User: How can a nanobody grip a site where greasy, aromatic side chains lie among loops rich in aspartate and asparagine? The target is flagellar assembly factor FliW from Spirochaetota.

Target sequence: MKIVTKAFGEIEISEKQKITVKDGLLGFEDIHDFVLLDFDEGSPFYWLQAEKIPEIAFLIVDPKLIIEDYELDVDAHDLEKLEIKNDEDMINFAIVTLNDNPAKTSVNLLGPIVINKVTHQAKQLISLSDKYSVRHPLLSQKEA

Starting nanobody: EVQLVESGGGLVQAGGSLRLSCVASGITYGLYYMAWYRQPPGNERDWVATIFDTNTFYADSVKGRFTVSRDNAKNTLYLQMNSLEPEDTATYYCWDVLRQIWGQGTLVTVSS

Predicted starting complex, target first:
């Protein structure tokens, strides 16, 4: 199936890439249908593209690549709503906020997106941990 | 395999101009979030310019003299450098932020 993206034009995707974000993302609560795009081999980033709105997409990253010991500490009721019973059934991502200086790019570790790998249902949750911030810098600053 | 290769560096007199290129190969999608950095001799790598989507941004030291641009039909990032000064002498690197890869660099030497 084909979708249109502002960043990459028209691209072909498979049904396995479709993600339904229940209740949407913060500030985009009316948009539920997304497509998860991976970049070329070796990239830690993914693109969460609104399926029907080319201009709306979110850069996301595996938070364990930012903080090695990152733990998903969220309300168990929210995990139940996603039908998540085991850690192996889920994947989580953190939204990246781009900066004009890439060394200042930051990651929202307080508002992870949690995806059920089987159902492809997702929600943006709120971490209960006091260890994480909404503007955590990327750990790769020396590589910049 | 994804690779970035810079070119266009060389020796130029103060006040002169150069255009650097960074050609990406082996990529699935086009270029989206790209930056130029430079490393003066004996110093740390400094940010120069960024392009993402249709927006461009510049370090204060190069604003008005340098222009970053992109041609996704050729998977190429450019840096137009005008009014060059000896302080611009450095190895210039392109950086693909989303793919987390650097080019190997191209040396620019600005003589007084």
């Amino acid at each position: 199936m084909k979708i249109v993206t502002k960043a990459f034009g028209e691209i072909e995707i498979s049904e396995k890439q479709k993600i339904t974000v229940k209740d949407g993302l913060l500030g985009f609560e009316d948009i539920h249908d997304f497509v998860l795009l991976d970049f070329d081999e070796g990239s830690p980033f993914y693109w969460l593209q609104a399926e029907k709105i080319p201009e709306i997409a979110f850069l996301i990253v595996d938070p364990k690549l930012i903080i090695e010991d990152y733990e998903l500490d969220v309300d168990a009721h929210d995990l139940e709503k996603l039908e998540i019973k085991n850690d192996e059934d889920m994947i989580n991502f953190a939204i990246v906020t781009l900066n004009d200086n890439p060394a200042k790019t930051s990651v929202n570790l307080l508002g992870p997106i949690v995806i059920n790998k089987v159902t492809h249902q997702a929600k943006q949750l709120i971490s209960l941990s006091d260890k994480y911030s909404v503007r955590h810098p990327l750990l790769s600053q020396k590589e910049a | 395999e994804v690779q970035l290769v810079e070119s266009g560096g060389g020796l130029v007199q103060a006040g002169g101009s150069l255009r650097l290129s960074c050609v990406a190969s082996g990529i699935t999608y086009g270029l989206y979030y790209m930056a130029w950095y430079r490393q003066p001799p004996g110093n740390e790598r400094d940010w120069v310019a960024t392009i993402f989507d249709t927006n461009t941004f510049y370090a204060d030291s190069v604003k008005g003299r340098f222009t970053v641009s992109r041609d996704n039909a050729k998977n190429t990032l450019y840096l137009q450098m005008n009014s060059l000064e000896p302080e611009d002498t450095a190895t210039y690197y392109c950086w693909d932020v989303l793919r987390q890869i650097w080019g190997q660099g191209t040396l620019v030497t600005v003589s007084s």

Model: It has to cover the nonpolar surface while giving partners to the polar groups it buries. All structures and outcomes here are computed predictions, not laboratory measurements. Numbering runs sequentially along each chain, without an antibody scheme. Each step makes substitutions in the binder and is compared with the parent, the best design so far.

User: Thr28Lys/Phe57Asn: keep or toss?

Model: Keep; predicted binding improves, making this the parent. In CDR1, Thr28 hydrogen-bonds to target Asp40. Lysine retains the backbone bond and adds a salt bridge to target Asp38, plausibly suiting this acidic loop. In CDR2, Asn57 touches target Asp100, as phenylalanine does. The pose shifts, bringing binder Tyr29 against target Leu37 and binder Phe52 against target Asn99 and Asp100. Neither substitution can take sole credit.

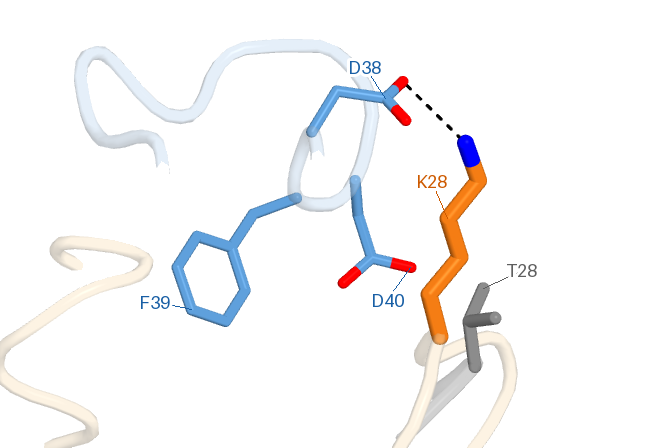
Thr28Lys beside target Asp38, Phe39 and Asp40, with the old side chain gray, the new one orange and target residues blue. Each close-up shows one of several predicted models, with close polar atoms joined by dashes; only those that persist from model to model count as bonds in the text.

User: Does Leu98Pro bind more tightly or more loosely than the parent?

Model: More loosely, by prediction. Binder Leu98, in CDR3, nestles against target Phe39, Phe45 and Leu59, and its backbone hydrogen-bonds to target Ser43. In a shifted pose, proline meets target Phe8, Phe39 and Trp47 but loses the other contacts. Its short ring and missing backbone NH probably suit this pocket poorly.

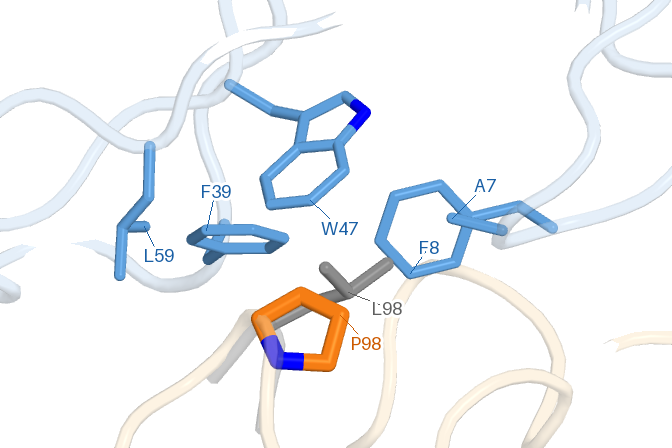
Leu98Pro near target Phe8, Phe39, Trp47 and Leu59, with the old binder laid onto the new pose.

User: Gain, loss or no change from Leu98Phe/Gln100Met?

Model: A large predicted loss. The parent has Leu98 in its pocket and Gln100, also in CDR3, against target Pro44 and Phe45. The variant cannot be placed reliably, so there are no new contacts to read, and either substitution could be responsible.

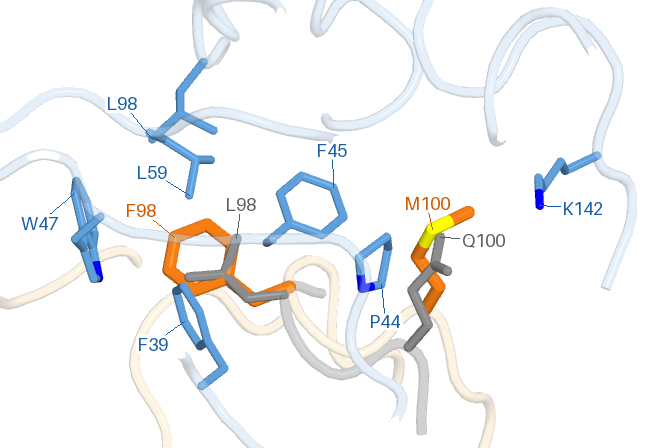
Leu98Phe/Gln100Met with target Phe39, Pro44, Phe45 and Leu59.

User: Would Leu98Phe alone disrupt binding?

Model: Yes, predicted binding is severely disrupted, again without a trustworthy pose, so this substitution suffices to explain the previous loss. Phenylalanine is hydrophobic too, but its broad, rigid ring may not fit where branched leucine does.

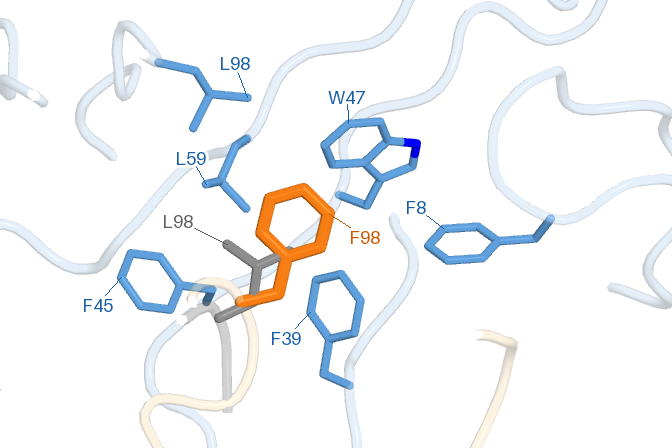
Leu98Phe among target Phe39, Phe45, Trp47 and Leu59.

User: Is Trp95Ala/Leu98Tyr likely to strengthen binding?

Model: No, it is predicted to weaken it greatly, leaving the pose uncertain. Tyrosine at 98 presumably meets the same difficulty as phenylalanine. Binder Trp95 has no consistent target contact in the parent, but it could support CDR3, so the blame cannot be divided.

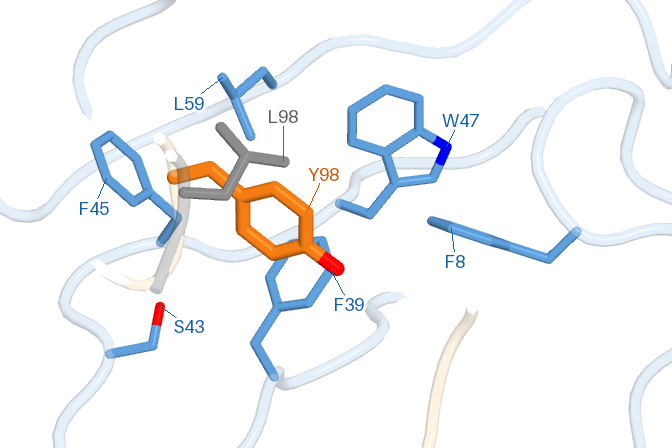
Leu98Tyr near target Phe39, Ser43, Phe45 and Leu59, with the variant laid onto the earlier design's pose.

User: Keep or toss Asn55Ser/Asn57Phe?

Model: Either; predicted binding is about the same, and the parent stays. Position 55 in CDR2 makes no lasting target contact with either side chain, and position 57 touches target Asp100 with both. The binder's framework Trp47 gains contact with target Asp100 and Asn101, while binder Phe52 leaves target Asn99 and Asp100, and binder Leu98 leaves target Phe45. These shifts may cancel.

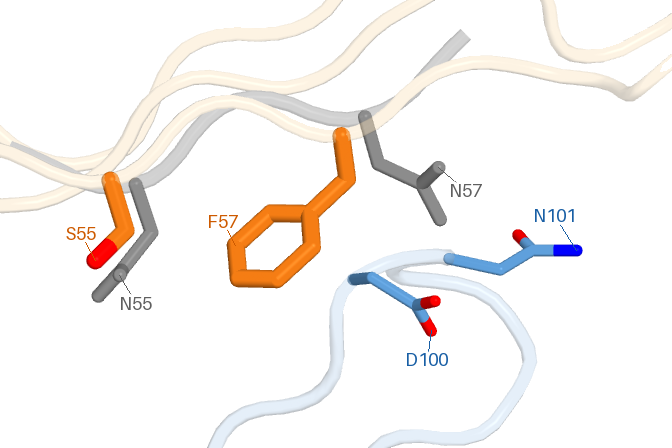
Asn55Ser/Asn57Phe near target Asp100 and Asn101.

User: Tighter or looser with Lys28Thr/Tyr33Phe?

Model: Far looser, the predictions say, with no dependable pose. Threonine cannot form the salt bridge to target Asp38. Binder Tyr33, in CDR1, lies against target Leu98 and Pro102 and hydrogen-bonds to target Thr105 and the Asn99 backbone; phenylalanine lacks the hydroxyl for that. Since the starting design docks with Thr28, the hydroxyl is the stronger suspect, though it is not tested alone.

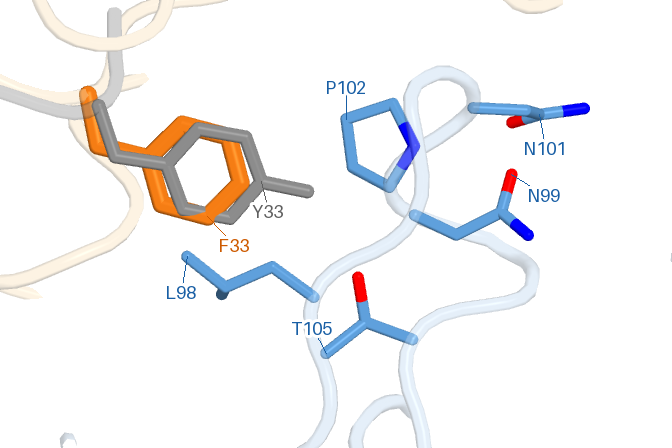
Tyr33Phe beside target Leu98, Asn99, Pro102 and Thr105.

User: Is Asn57Phe/Gln100Leu a gain, a loss or neither?

Model: A predicted gain, and both substitutions enter the parent. Leu100 rests on target Pro44 and Phe45, as glutamine does, but offers them a wholly nonpolar side chain. Phe57 still touches target Asp100; binder Trp47 gains target Asn101, and binder Phe52 loses target Asn99 and Asp100. Asn57Phe brings no benefit alongside Asn55Ser, which suggests, without proving, that leucine drives the improvement.

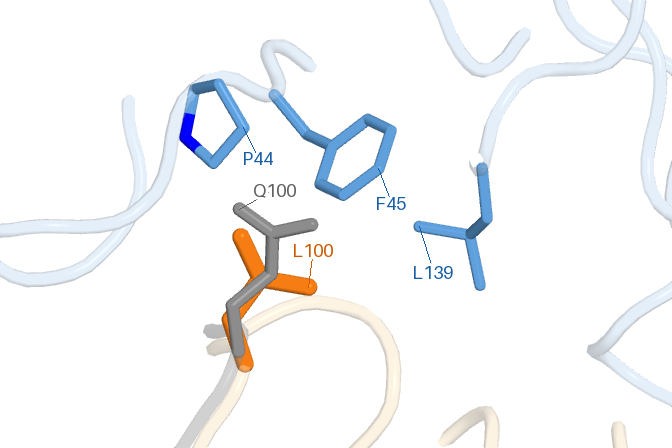
Gln100Leu with target Pro44, Phe45 and Leu139.

User: Would Leu31Ile/Arg99Pro disrupt binding?

Model: Yes, heavily in the prediction, and no reliable placement emerges. Binder Leu31, in CDR1, only grazes target Phe8, whereas Arg99, in CDR3, forms a salt bridge with target Asp40. Proline removes that charge and constrains the backbone next to binder Leu98. That seems the likelier cause, although isoleucine may contribute.

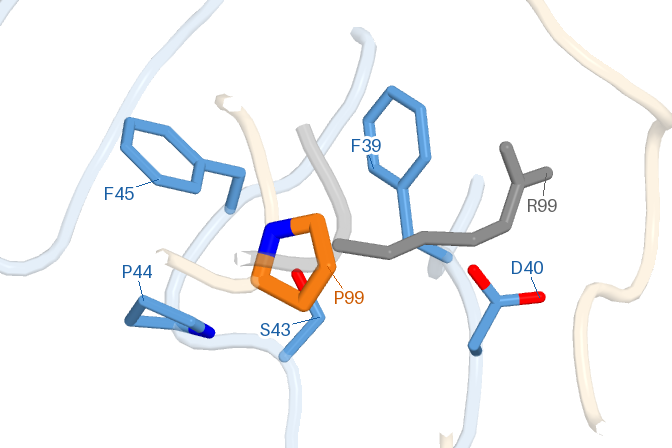
Arg99Pro near target Phe39, Asp40 and Ser43.

User: Is Val97Leu likely to strengthen binding?

Model: Yes, the predicted gain is large, and this becomes the parent. In CDR3, Val97 contacts target Pro102; the longer leucine instead brushes target Phe45, Leu59, Leu98 and Leu138. Binder Tyr32 gains contact with target Leu98, binder Trp47 with target Pro102, and binder Arg99 lies closer against target Asp40. Hydrogen bonds from binder Tyr29 to the target Asp38 backbone and binder Tyr33 to target Thr105 disappear. Leucine may fill a hydrophobic hollow better, but such light contacts do not fully explain the size of the gain.

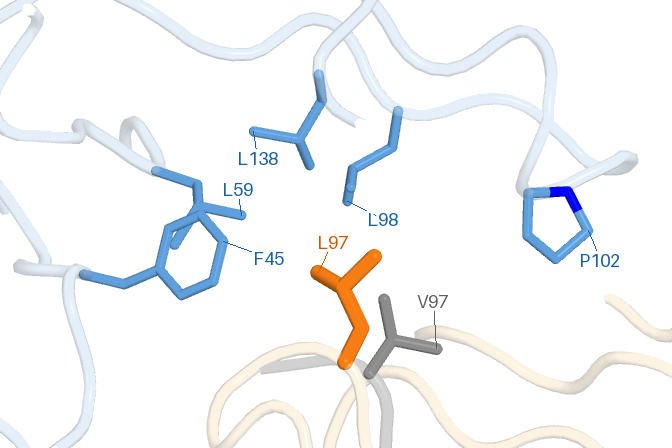
Val97Leu among target Phe45, Leu59, Leu98, Pro102 and Leu138.

User: Lys28His/Asp53Ser: keep or toss?

Model: Toss; predicted binding worsens sharply, and the pose is unresolved. In the parent, Lys28 pairs with target Asp38 and leans on target Phe39, while Asp53, in CDR2, pairs with target Lys6. Mostly neutral histidine and uncharged serine probably forfeit both salt bridges, though their separate costs are unknown.

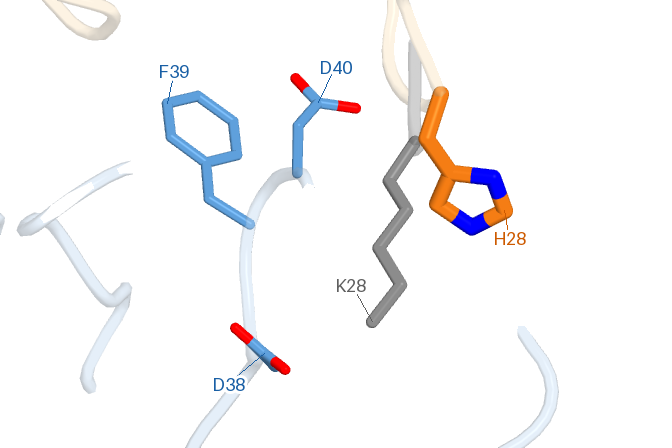
Lys28His beside target Asp38, Phe39 and Asp40.

User: Does Phe57Asn on its own tighten or loosen binding?

Model: It tightens predicted binding and is carried forward. Phenylalanine merely touches target Asp100, while asparagine now also hydrogen-bonds to it. Binder Phe52 regains target Asn99 and Asp100, and binder Leu97 settles against target Phe45, although binder Trp95 loses target Pro102. An amide plausibly suits this acidic spot better than a ring. The earlier neutral result with Asn55Ser/Asn57Phe suggests that the advantage depends on context.

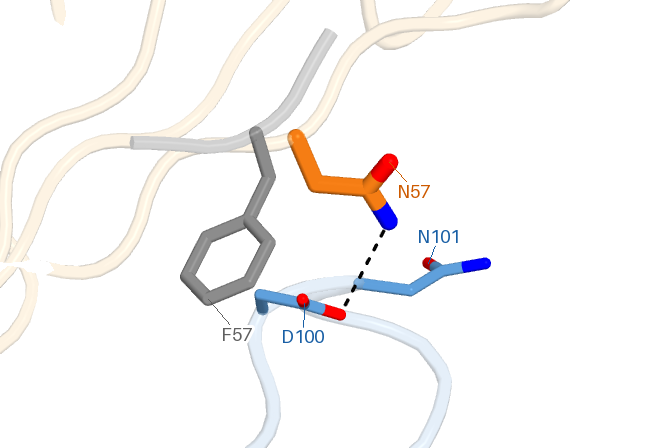
Phe57Asn near target Asp100 and Asn101.

User: What about Tyr33Met: gain, loss or no change?

Model: A large computed loss. Methionine keeps contact with target Leu98 but gives up target Pro102 and the hydrogen bond to the target Asn99 backbone. Binder Leu97 picks up target Pro102, but binder Tyr32, Trp47 and Thr50 each lose an interaction, including Thr50's bond to the target Asp100 backbone. A flexible, nonpolar chain apparently cannot hold this loop as tyrosine does.

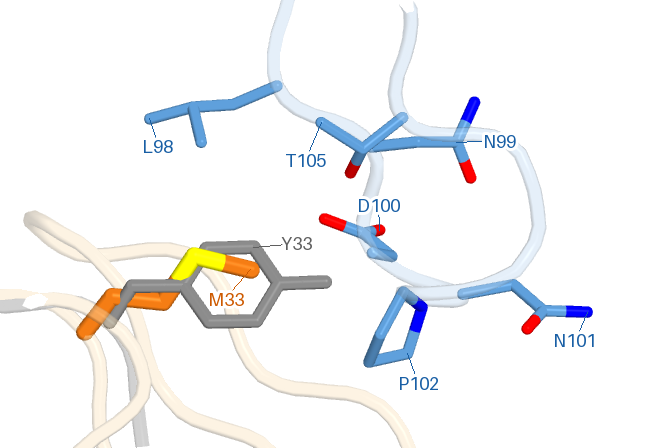
Tyr33Met with target Leu98, Asn99, Asp100 and Pro102.

User: Would Tyr33Gln disrupt binding?

Model: Yes, a steep drop is predicted. Glutamine preserves the hydrogen bond to the target Asn99 backbone but loses the packing against target Leu98 and Pro102. Binder Phe52 also leaves target Asn99, and binder Leu97 leaves target Phe45. Taken together, the variants at 33 suggest that both ring and hydroxyl matter.

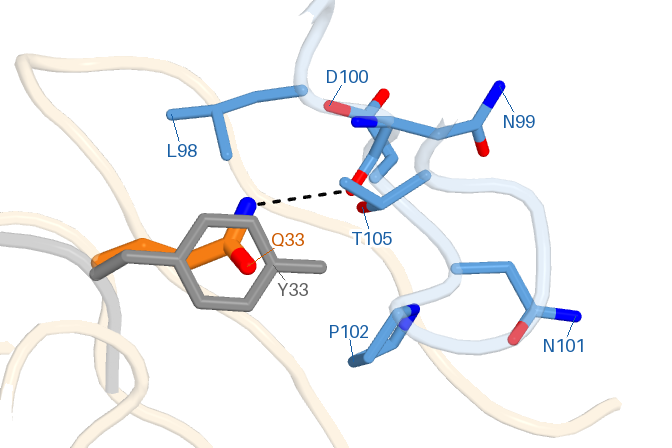
Tyr33Gln with target Leu98, Asn99 and Pro102.

User: Is Thr50Ile likely to strengthen binding?

Model: No, it is expected to weaken it greatly, with no credible pose. Binder Thr50, in CDR2, sits against target Asp100 and hydrogen-bonds to its backbone. Isoleucine is bulkier and has no hydroxyl, so it probably crowds the loop and leaves a backbone group unpaired.

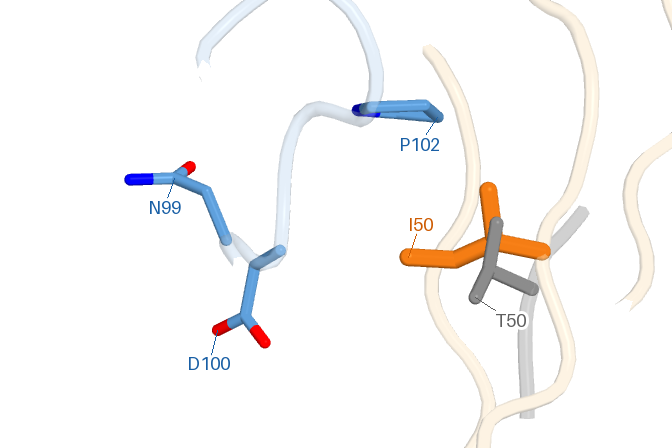
Thr50Ile near target Asn99, Asp100 and Pro102.

User: Which design is best overall?

Model: The one carrying Thr28Lys/Phe57Asn/Val97Leu/Gln100Leu. Its predicted binding is far better than the starting design's, and its interface is modelled with confidence.

Final sequence: EVQLVESGGGLVQAGGSLRLSCVASGIKYGLYYMAWYRQPPGNERDWVATIFDTNTNYADSVKGRFTVSRDNAKNTLYLQMNSLEPEDTATYYCWDLLRLIWGQGTLVTVSS

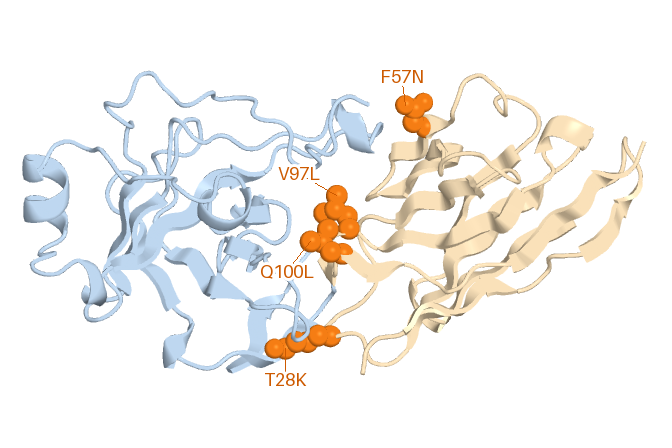
The whole final complex, with the target pale blue, the binder pale orange and the side chains that differ from the start as orange spheres.

User: What does this target want from a binder?

Model: The predictions favor leucines at binder positions 97, 98 and probably 100, covering the hydrophobic patch around target Phe39, Pro44, Phe45 and Leu59. Binder Tyr29 and Tyr32 add aromatic contacts around target Phe8, though neither is varied here.

Along the target loop from Leu98 to Pro102, they favor hydrogen bonding with a close fit: binder Tyr33 for its ring and hydroxyl, Thr50 for its small polar side chain, and Asn57 for its amide. Complementary charges also appear useful, with binder Lys28, Arg99 and Asp53 facing target Asp38, Asp40 and Lys6 respectively, although that evidence comes only from paired substitutions.

They argue against proline or aromatic rings at binder position 98, replacing Tyr33, putting hydrophobic bulk at 50, and stripping away the charged partners.